# Side-chain swaps in a minibinder against Salinarimonas acylphosphatase

A methionine on a surface helix marks the binding site on this target, the acylphosphatase of Salinarimonas. It begins a strip of nonpolar side chains bordered by charged residues, a loop and a strand. A 65-residue minibinder faces this surface mainly with its first and third helices.

Target sequence: MSADPPADDDHVEVRLRLAGRALDEGYRAFAEERLFRYGLAGGVRVEPGAREATIVARGPAALVDMLEVACLLGPARSLVESCVSEDATLGTALA

Starting binder: SEEEFKRLLREEIERYKEEKKRGLIDPKYALSDEILDSMVAIAEKGVDGFPEKFKEVYRAIIKSN

The two are predicted to dock like this:
Amino acid sequence: MSADPPADDDHVEVRLRLAGRALDEGYRAFAEERLFRYGLAGGVRVEPGAREATIVARGPAALVDMLEVACLLGPARSLVESCVSEDATLGTALA
Amino acid sequence: SEEEFKRLLREEIERYKEEKKRGLIDPKYALSDEILDSMVAIAEKGVDGFPEKFKEVYRAIIKSN
Repeated sequence: MSADPPADDDHVEVRLRLAGRALDEGYRAFAEERLFRYGLAGGVRVEPGAREATIVARGPAALVDMLEVACLLGPARSLVESCVSEDATLGTALA
Repeated sequence: SEEEFKRLLREEIERYKEEKKRGLIDPKYALSDEILDSMVAIAEKGVDGFPEKFKEVYRAIIKSN
């Protein structure tokens, strides 16, 4: 199989800081399952009180973008009221 | 890939619509089916800039409520 080679896929690292409601263990599980399904590195943290969450995702830019969309929608029980992307555009530094 | 992004997007949108049909999403903040369908249609035409377009629509909905 001819791989499109390891020509530098744009890998990005994004940190999402989310605020909202019911950002609890159910939200964490949802977001972690999406990281797994999309093959992304990273993790999910929810805060006591279920009003804040932080997601780090690292991988191909298109899949990280899809992760952001999925996490904005979230599971039915949760509401994301704000989401701030910290573009730690690490790929621009030292490829 | 672009086709993988479109597939994943369609899956998430269908999940969202199903949850909305079941009354599980607060209608005050729920995205309408019309908006959801238009976002899928936009992505079908090309995924460049799509995440930003989606985030803009989402923020507008949330802030208006």

All structures and outcomes described here are computed predictions that no measurement has verified. Binder helix 1 crosses the methionine, target M66, and reaches the target loop at A76, while helix 3 covers target V69, L72 and L73. Each mutant is made from the template, meaning the best design so far, and every swap is in the binder.

## R59E

Our model suggests that R59E enhances recognition of the target, and this mutant becomes the template. In helix 3, R59 has no lasting partner, and E59 only grazes target C83. Nearby, binder K55 gains a hydrogen bond to the C83 backbone but gives up its salt bridge with target E68, and binder I62 leaves target E81. The benefit may therefore be indirect.

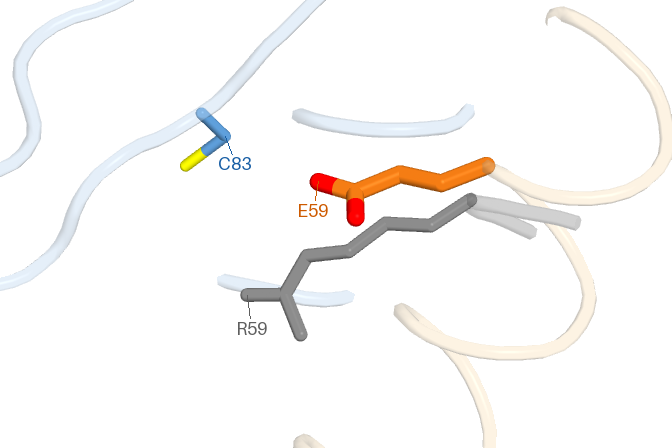
R59E beside target C83, with the old side chain in gray, the new one in orange and target residues in blue. Dashes in these pictures mark polar contacts in a single prediction; the text follows the consensus of the predictions, so the two can differ.

## L8I/K55W

The L8I/K55W mutant is predicted to bind far more weakly than the template and is discarded. In the template, L8 rests on target Y38 and M66, while K55 lies against target L72 and C83 and bonds to the latter's backbone. The mutant cannot be placed reliably. Replacing a flexible amine with a bulky indole could disrupt that bond, although neither swap is tested alone.

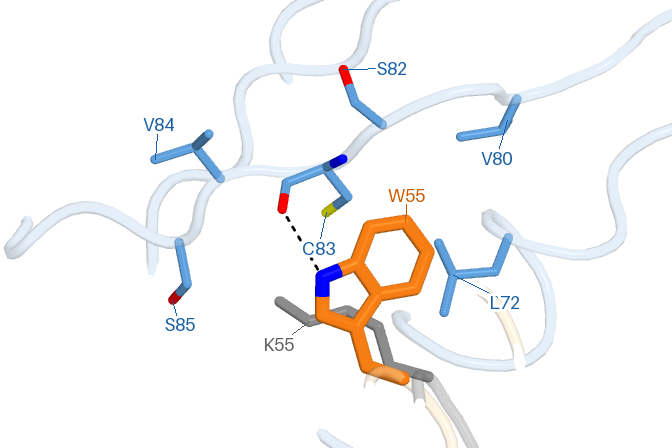
K55W with target L72, V80 and S82 through S85.

## L8F/E19S/L24D/L31F

Under L8F/E19S/L24D/L31F, predicted affinity drops sharply, so the template stands. No dependable complex emerges. Phenylalanine at position 8 may crowd target Y38 and M66, and serine may fall short of target A76, which E19 contacts. Binder loop residues L24 and L31 previously only skim target A76 and L73, respectively, so their contacts explain little.

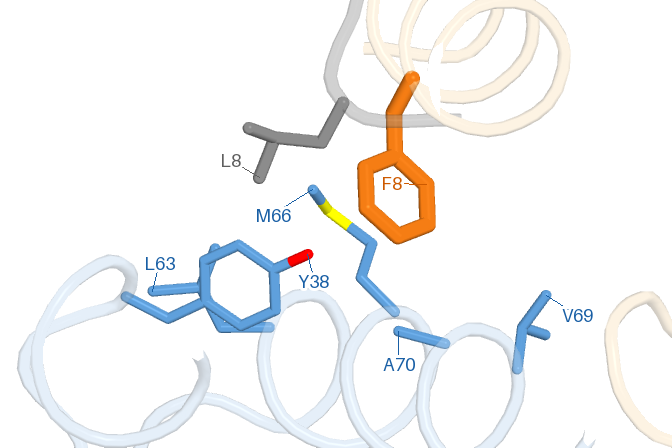
L8F among target Y38, L63, M66, V69 and A70.

## L9M/Y16F/F50Y/F54W

Our model suggests that L9M/Y16F/F50Y/F54W severely hinders recognition, and the swaps are dropped. All the original residues cover the nonpolar strip: L9 meets target M66, Y16 target L73, F50 target V69, and F54 target V69, L72 and L73. Although the replacements are chemically conservative, no credible binding mode remains, suggesting that shape matters here as well as hydrophobicity.

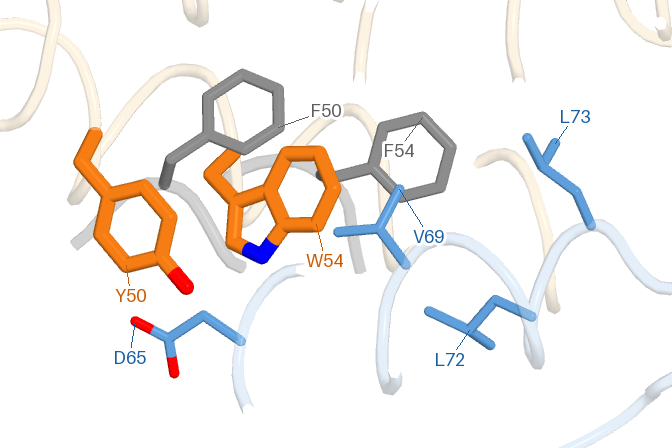
F54W and F50Y, laid onto the template's pose, near target D65, V69, L72 and L73.

## F5M/R15D/E19S/F54I

The F5M/R15D/E19S/F54I mutant is expected to bind much more weakly and is not kept. D15 forms a salt bridge with target R34, removing a like-charge pairing, but lacks R15's packing on target F30 and its hydrogen bond to the target G74 backbone. S19 loses target A76, I54 retains only target V69, and M5 keeps target M66 while exchanging D65 for A62. The combined losses apparently outweigh the better charge match.

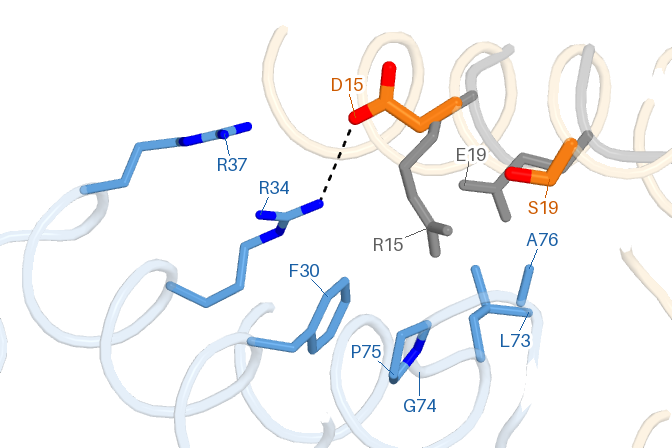
R15D and E19S with target F30, R34, G74 and A76.

## L8N/P51A

Under L8N/P51A, computed affinity moves upward, and both swaps enter the template. N8 in helix 1 still lies against target Y38 and M66, and A51 in helix 3 still meets target D65. Elsewhere, binder E59 gains a hydrogen bond to the target C83 backbone, and I62 regains target E81. Asparagine may suit a partly exposed rim, or removing proline may let helix 3 settle against the strand; the contributions cannot be separated.

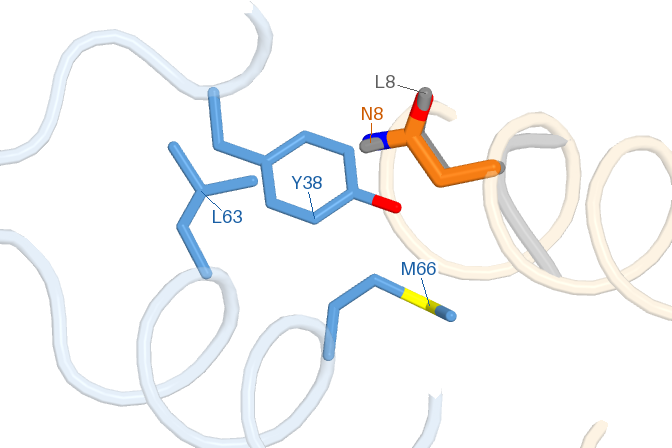
L8N beside target Y38, L63 and M66.

## F54N

The model indicates that F54N greatly impairs recognition, so phenylalanine stays. N54 hydrogen-bonds to target E68 but abandons target V69, L72 and L73. The binder shifts, and its K55 loses target L72 and C83, which binder I61 and Y58, respectively, pick up. This single swap suggests that a polar bond cannot replace an aromatic ring over the nonpolar patch.

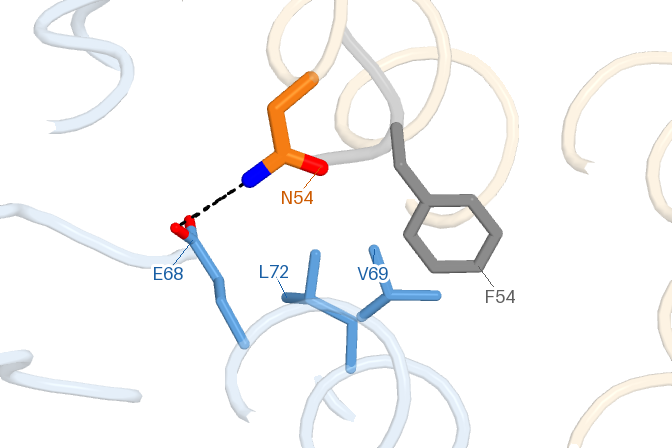
F54N near target E68, V69 and L72, with the old binder laid onto the new pose.

## L9F/E12D/E59D/I62D

The L9F/E12D/E59D/I62D mutant is predicted to bind far more weakly and is set aside. It has no trustworthy docked structure. In the template, E12 forms a salt bridge with target R34 and a hydrogen bond with target Y38, while E59 reaches the target C83 backbone. Aspartate may be too short for either role, and at position 62 it would bring negative charge toward target E81. L9F adds bulk beside target M66.

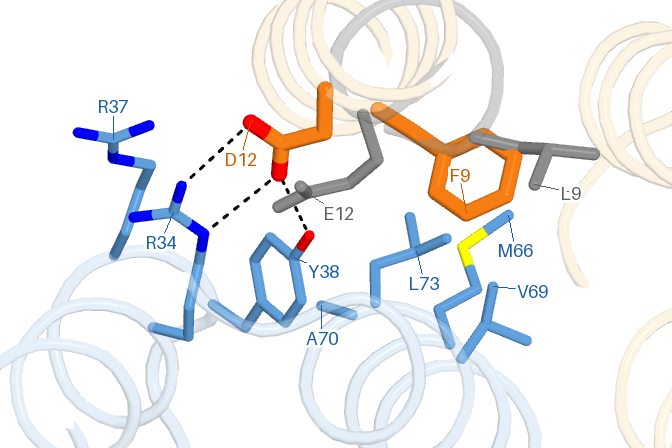
E12D and L9F with target R34, Y38, M66, V69 and A70.

## L9D/F50W/K55N/I62V

Under L9D/F50W/K55N/I62V, modelled affinity falls steeply, leaving the template unchanged. With the mutant's placement uncertain, only the old contacts offer clues. D9 would put charge against target M66, and N55 probably cannot span target E68 and C83 as lysine does in this template. W50 enlarges the side chain over target V69, while V62 trims the one beside target E81.

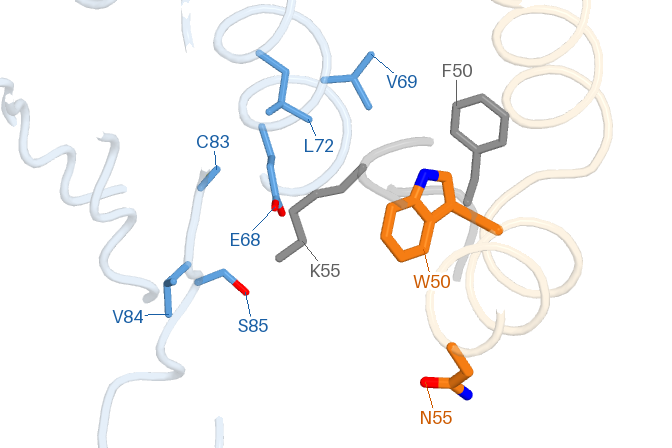
F50W and K55N, laid onto the template's pose, near target E68, V69, L72 and C83.

## Y16V/I25E

Our model suggests that Y16V/I25E hinders recognition, and neither swap is retained. V16 still touches target L73, but E25 loses the isoleucine's contact with target A76. Along the binder loop, P27 replaces Y29 against target L79, and K28 bonds to the backbone of target L73 and P75. These gains seem insufficient to offset the reduced nonpolar cover.

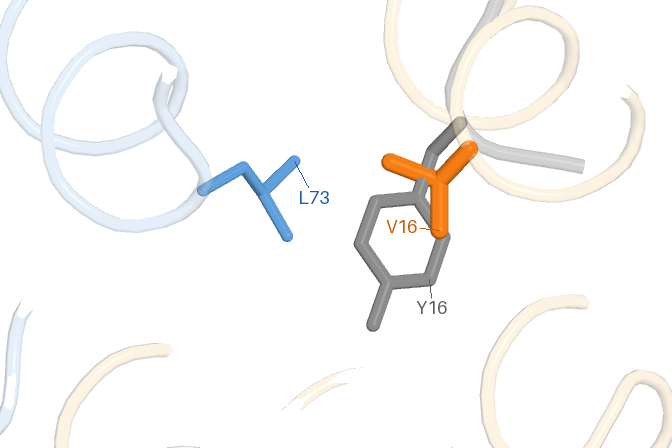
Y16V beside target L73.

## A51S

The A51S mutant is predicted to bind about as strongly as the template, which keeps alanine. Both small side chains sit against target D65. The hydroxyl adds no hydrogen bond to the target, consistent with a neutral exchange.

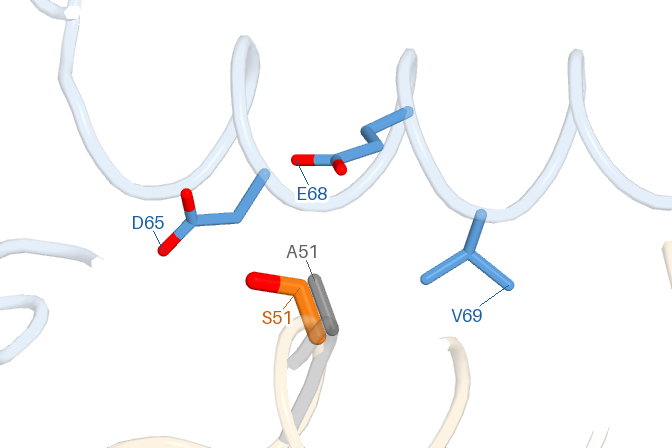
A51S with target D65, E68 and V69.

## E12W

Under E12W, predicted affinity plunges, and glutamate is retained. E12 in helix 1 matches a mixed surface: its carboxylate engages target R34 and Y38, and the side chain also lies against target M66 and A70. Tryptophan yields no convincing complex, plausibly because it removes the charge and overfills the space.

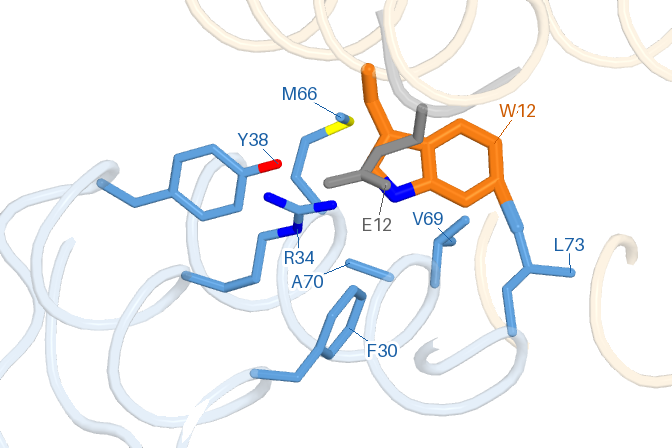
E12W among target F30, R34, Y38, M66 and A70.

## F5D

The model indicates that F5D weakens recognition, so the template is unchanged. The F5 ring rests on target D65 and M66, whereas D5 merely brushes target A62, L63 and M66. Lost packing, perhaps with repulsion from target D65, is the likely cost, despite a new hydrogen bond from binder K55 to target S85.

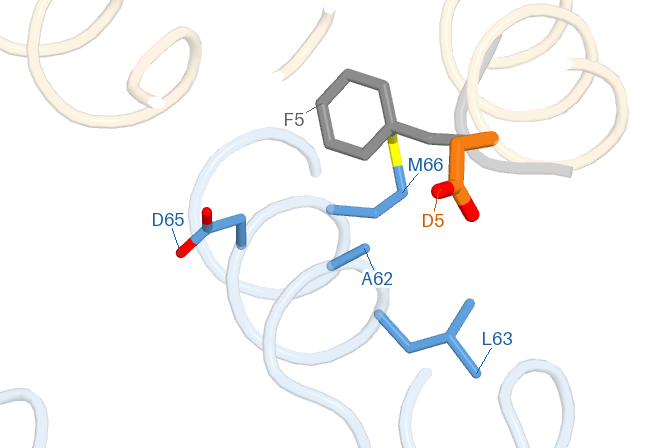
F5D near target A62, L63, D65 and M66.

## E4I/E19L/I61V/I62V

The E4I/E19L/I61V/I62V mutant is predicted to bind more strongly and becomes the template. The swapped positions keep their roles: I4 grazes target L63, L19 meets target A76, V62 meets target E81, and V61 has no persistent contact. Binder L24 replaces I25 against A76, and binder K55 gains a hydrogen bond to target S85. Leucine may suit the methyl group of A76 better than glutamate does, but no swap can be credited individually.

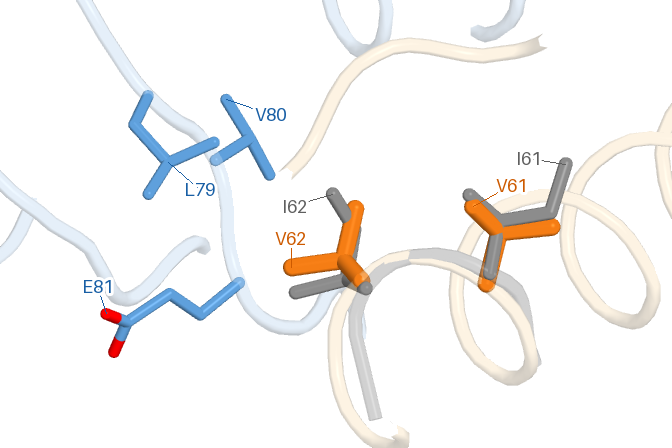
I62V and I61V with target L79, V80 and E81.

## F5L/E12M/Y29Q/E59M

Under F5L/E12M/Y29Q/E59M, computed affinity moves far downward, and the mutant is rejected. Its binding geometry is unresolved. Methionine cannot reproduce the polar links of E12 to target R34 and Y38, or of E59 to target C83. The other swaps remove aromatic rings from target M66 and L79. The result agrees with a need for glutamate at position 12 without isolating it.

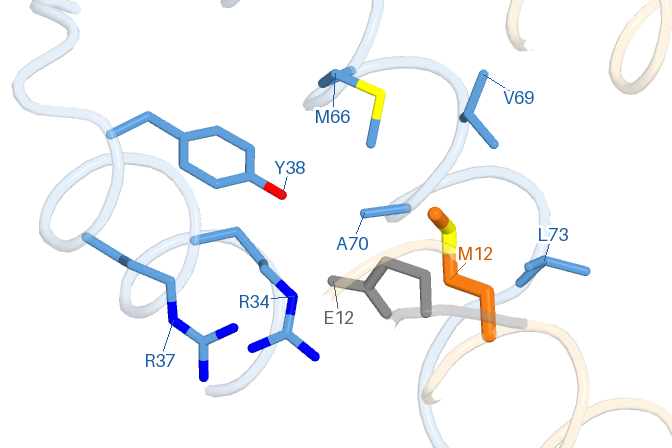
E12M with target R34, Y38, M66 and A70.

## L9F/Y29M

Our model suggests that L9F/Y29M has little effect on recognition, and the template is kept. F9 holds target M66 and extends to target V69, which binder F50 releases, while M29 preserves the contact with target L79. Packing appears simply to be redistributed. This tolerance makes the aspartates the likelier cause of the predicted loss in L9F/E12D/E59D/I62D.

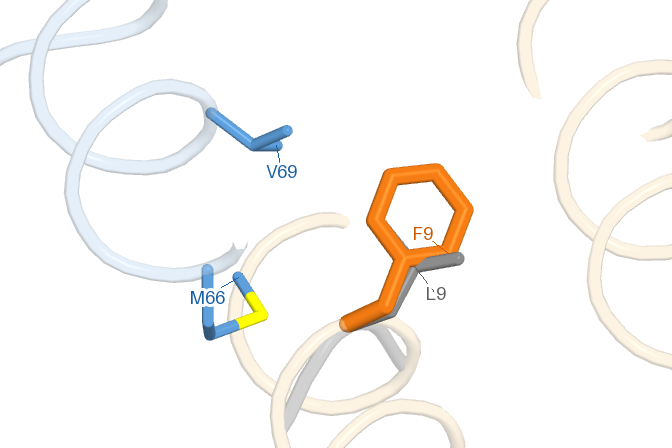
L9F beside target M66 and V69.

## The final design and what the target favors

The best design carries E4I/L8N/E19L/P51A/R59E/I61V/I62V. Its interface is modelled with confidence, and it is predicted to bind far better than the starting binder.

Final binder: SEEIFKRNLREEIERYKELKKRGLIDPKYALSDEILDSMVAIAEKGVDGFAEKFKEVYEAVVKSN

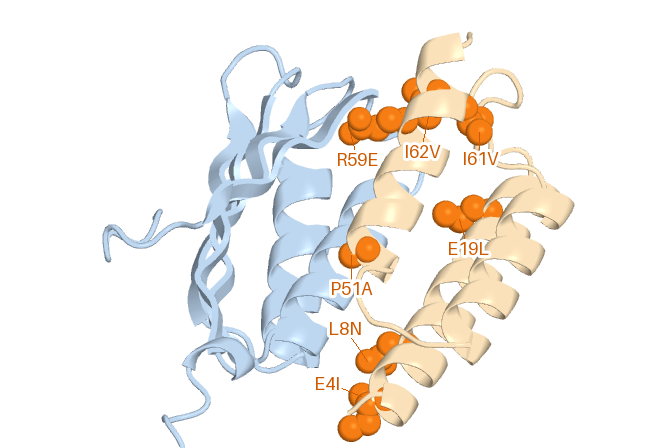
The whole final complex, with the target in pale blue, the binder in pale orange and side chains that differ from the start as orange spheres.

The predictions most clearly favor phenylalanine at binder position 54 over target V69, L72 and L73, glutamate at 12 beside target R34 and Y38, and phenylalanine at 5 against target M66. Single swaps support each of these.

Less directly, they favor long side chains that hydrogen-bond to the target backbone: binder R15 to G74, Y58 to L72 and V80, and K55 and E59 to C83. Nonpolar cover appears to suit target A76. Binder position 51 accepts alanine or serine, and combined swaps show room for asparagine at 8, phenylalanine at 9, methionine at 29 and valine at 62.

The predictions disfavor short polar replacements for the rings at 5 and 54, every tested replacement of E12, and altering several residues over the nonpolar strip at once. In these models, a new salt bridge or hydrogen bond does not make up for stripping away that hydrophobic cover.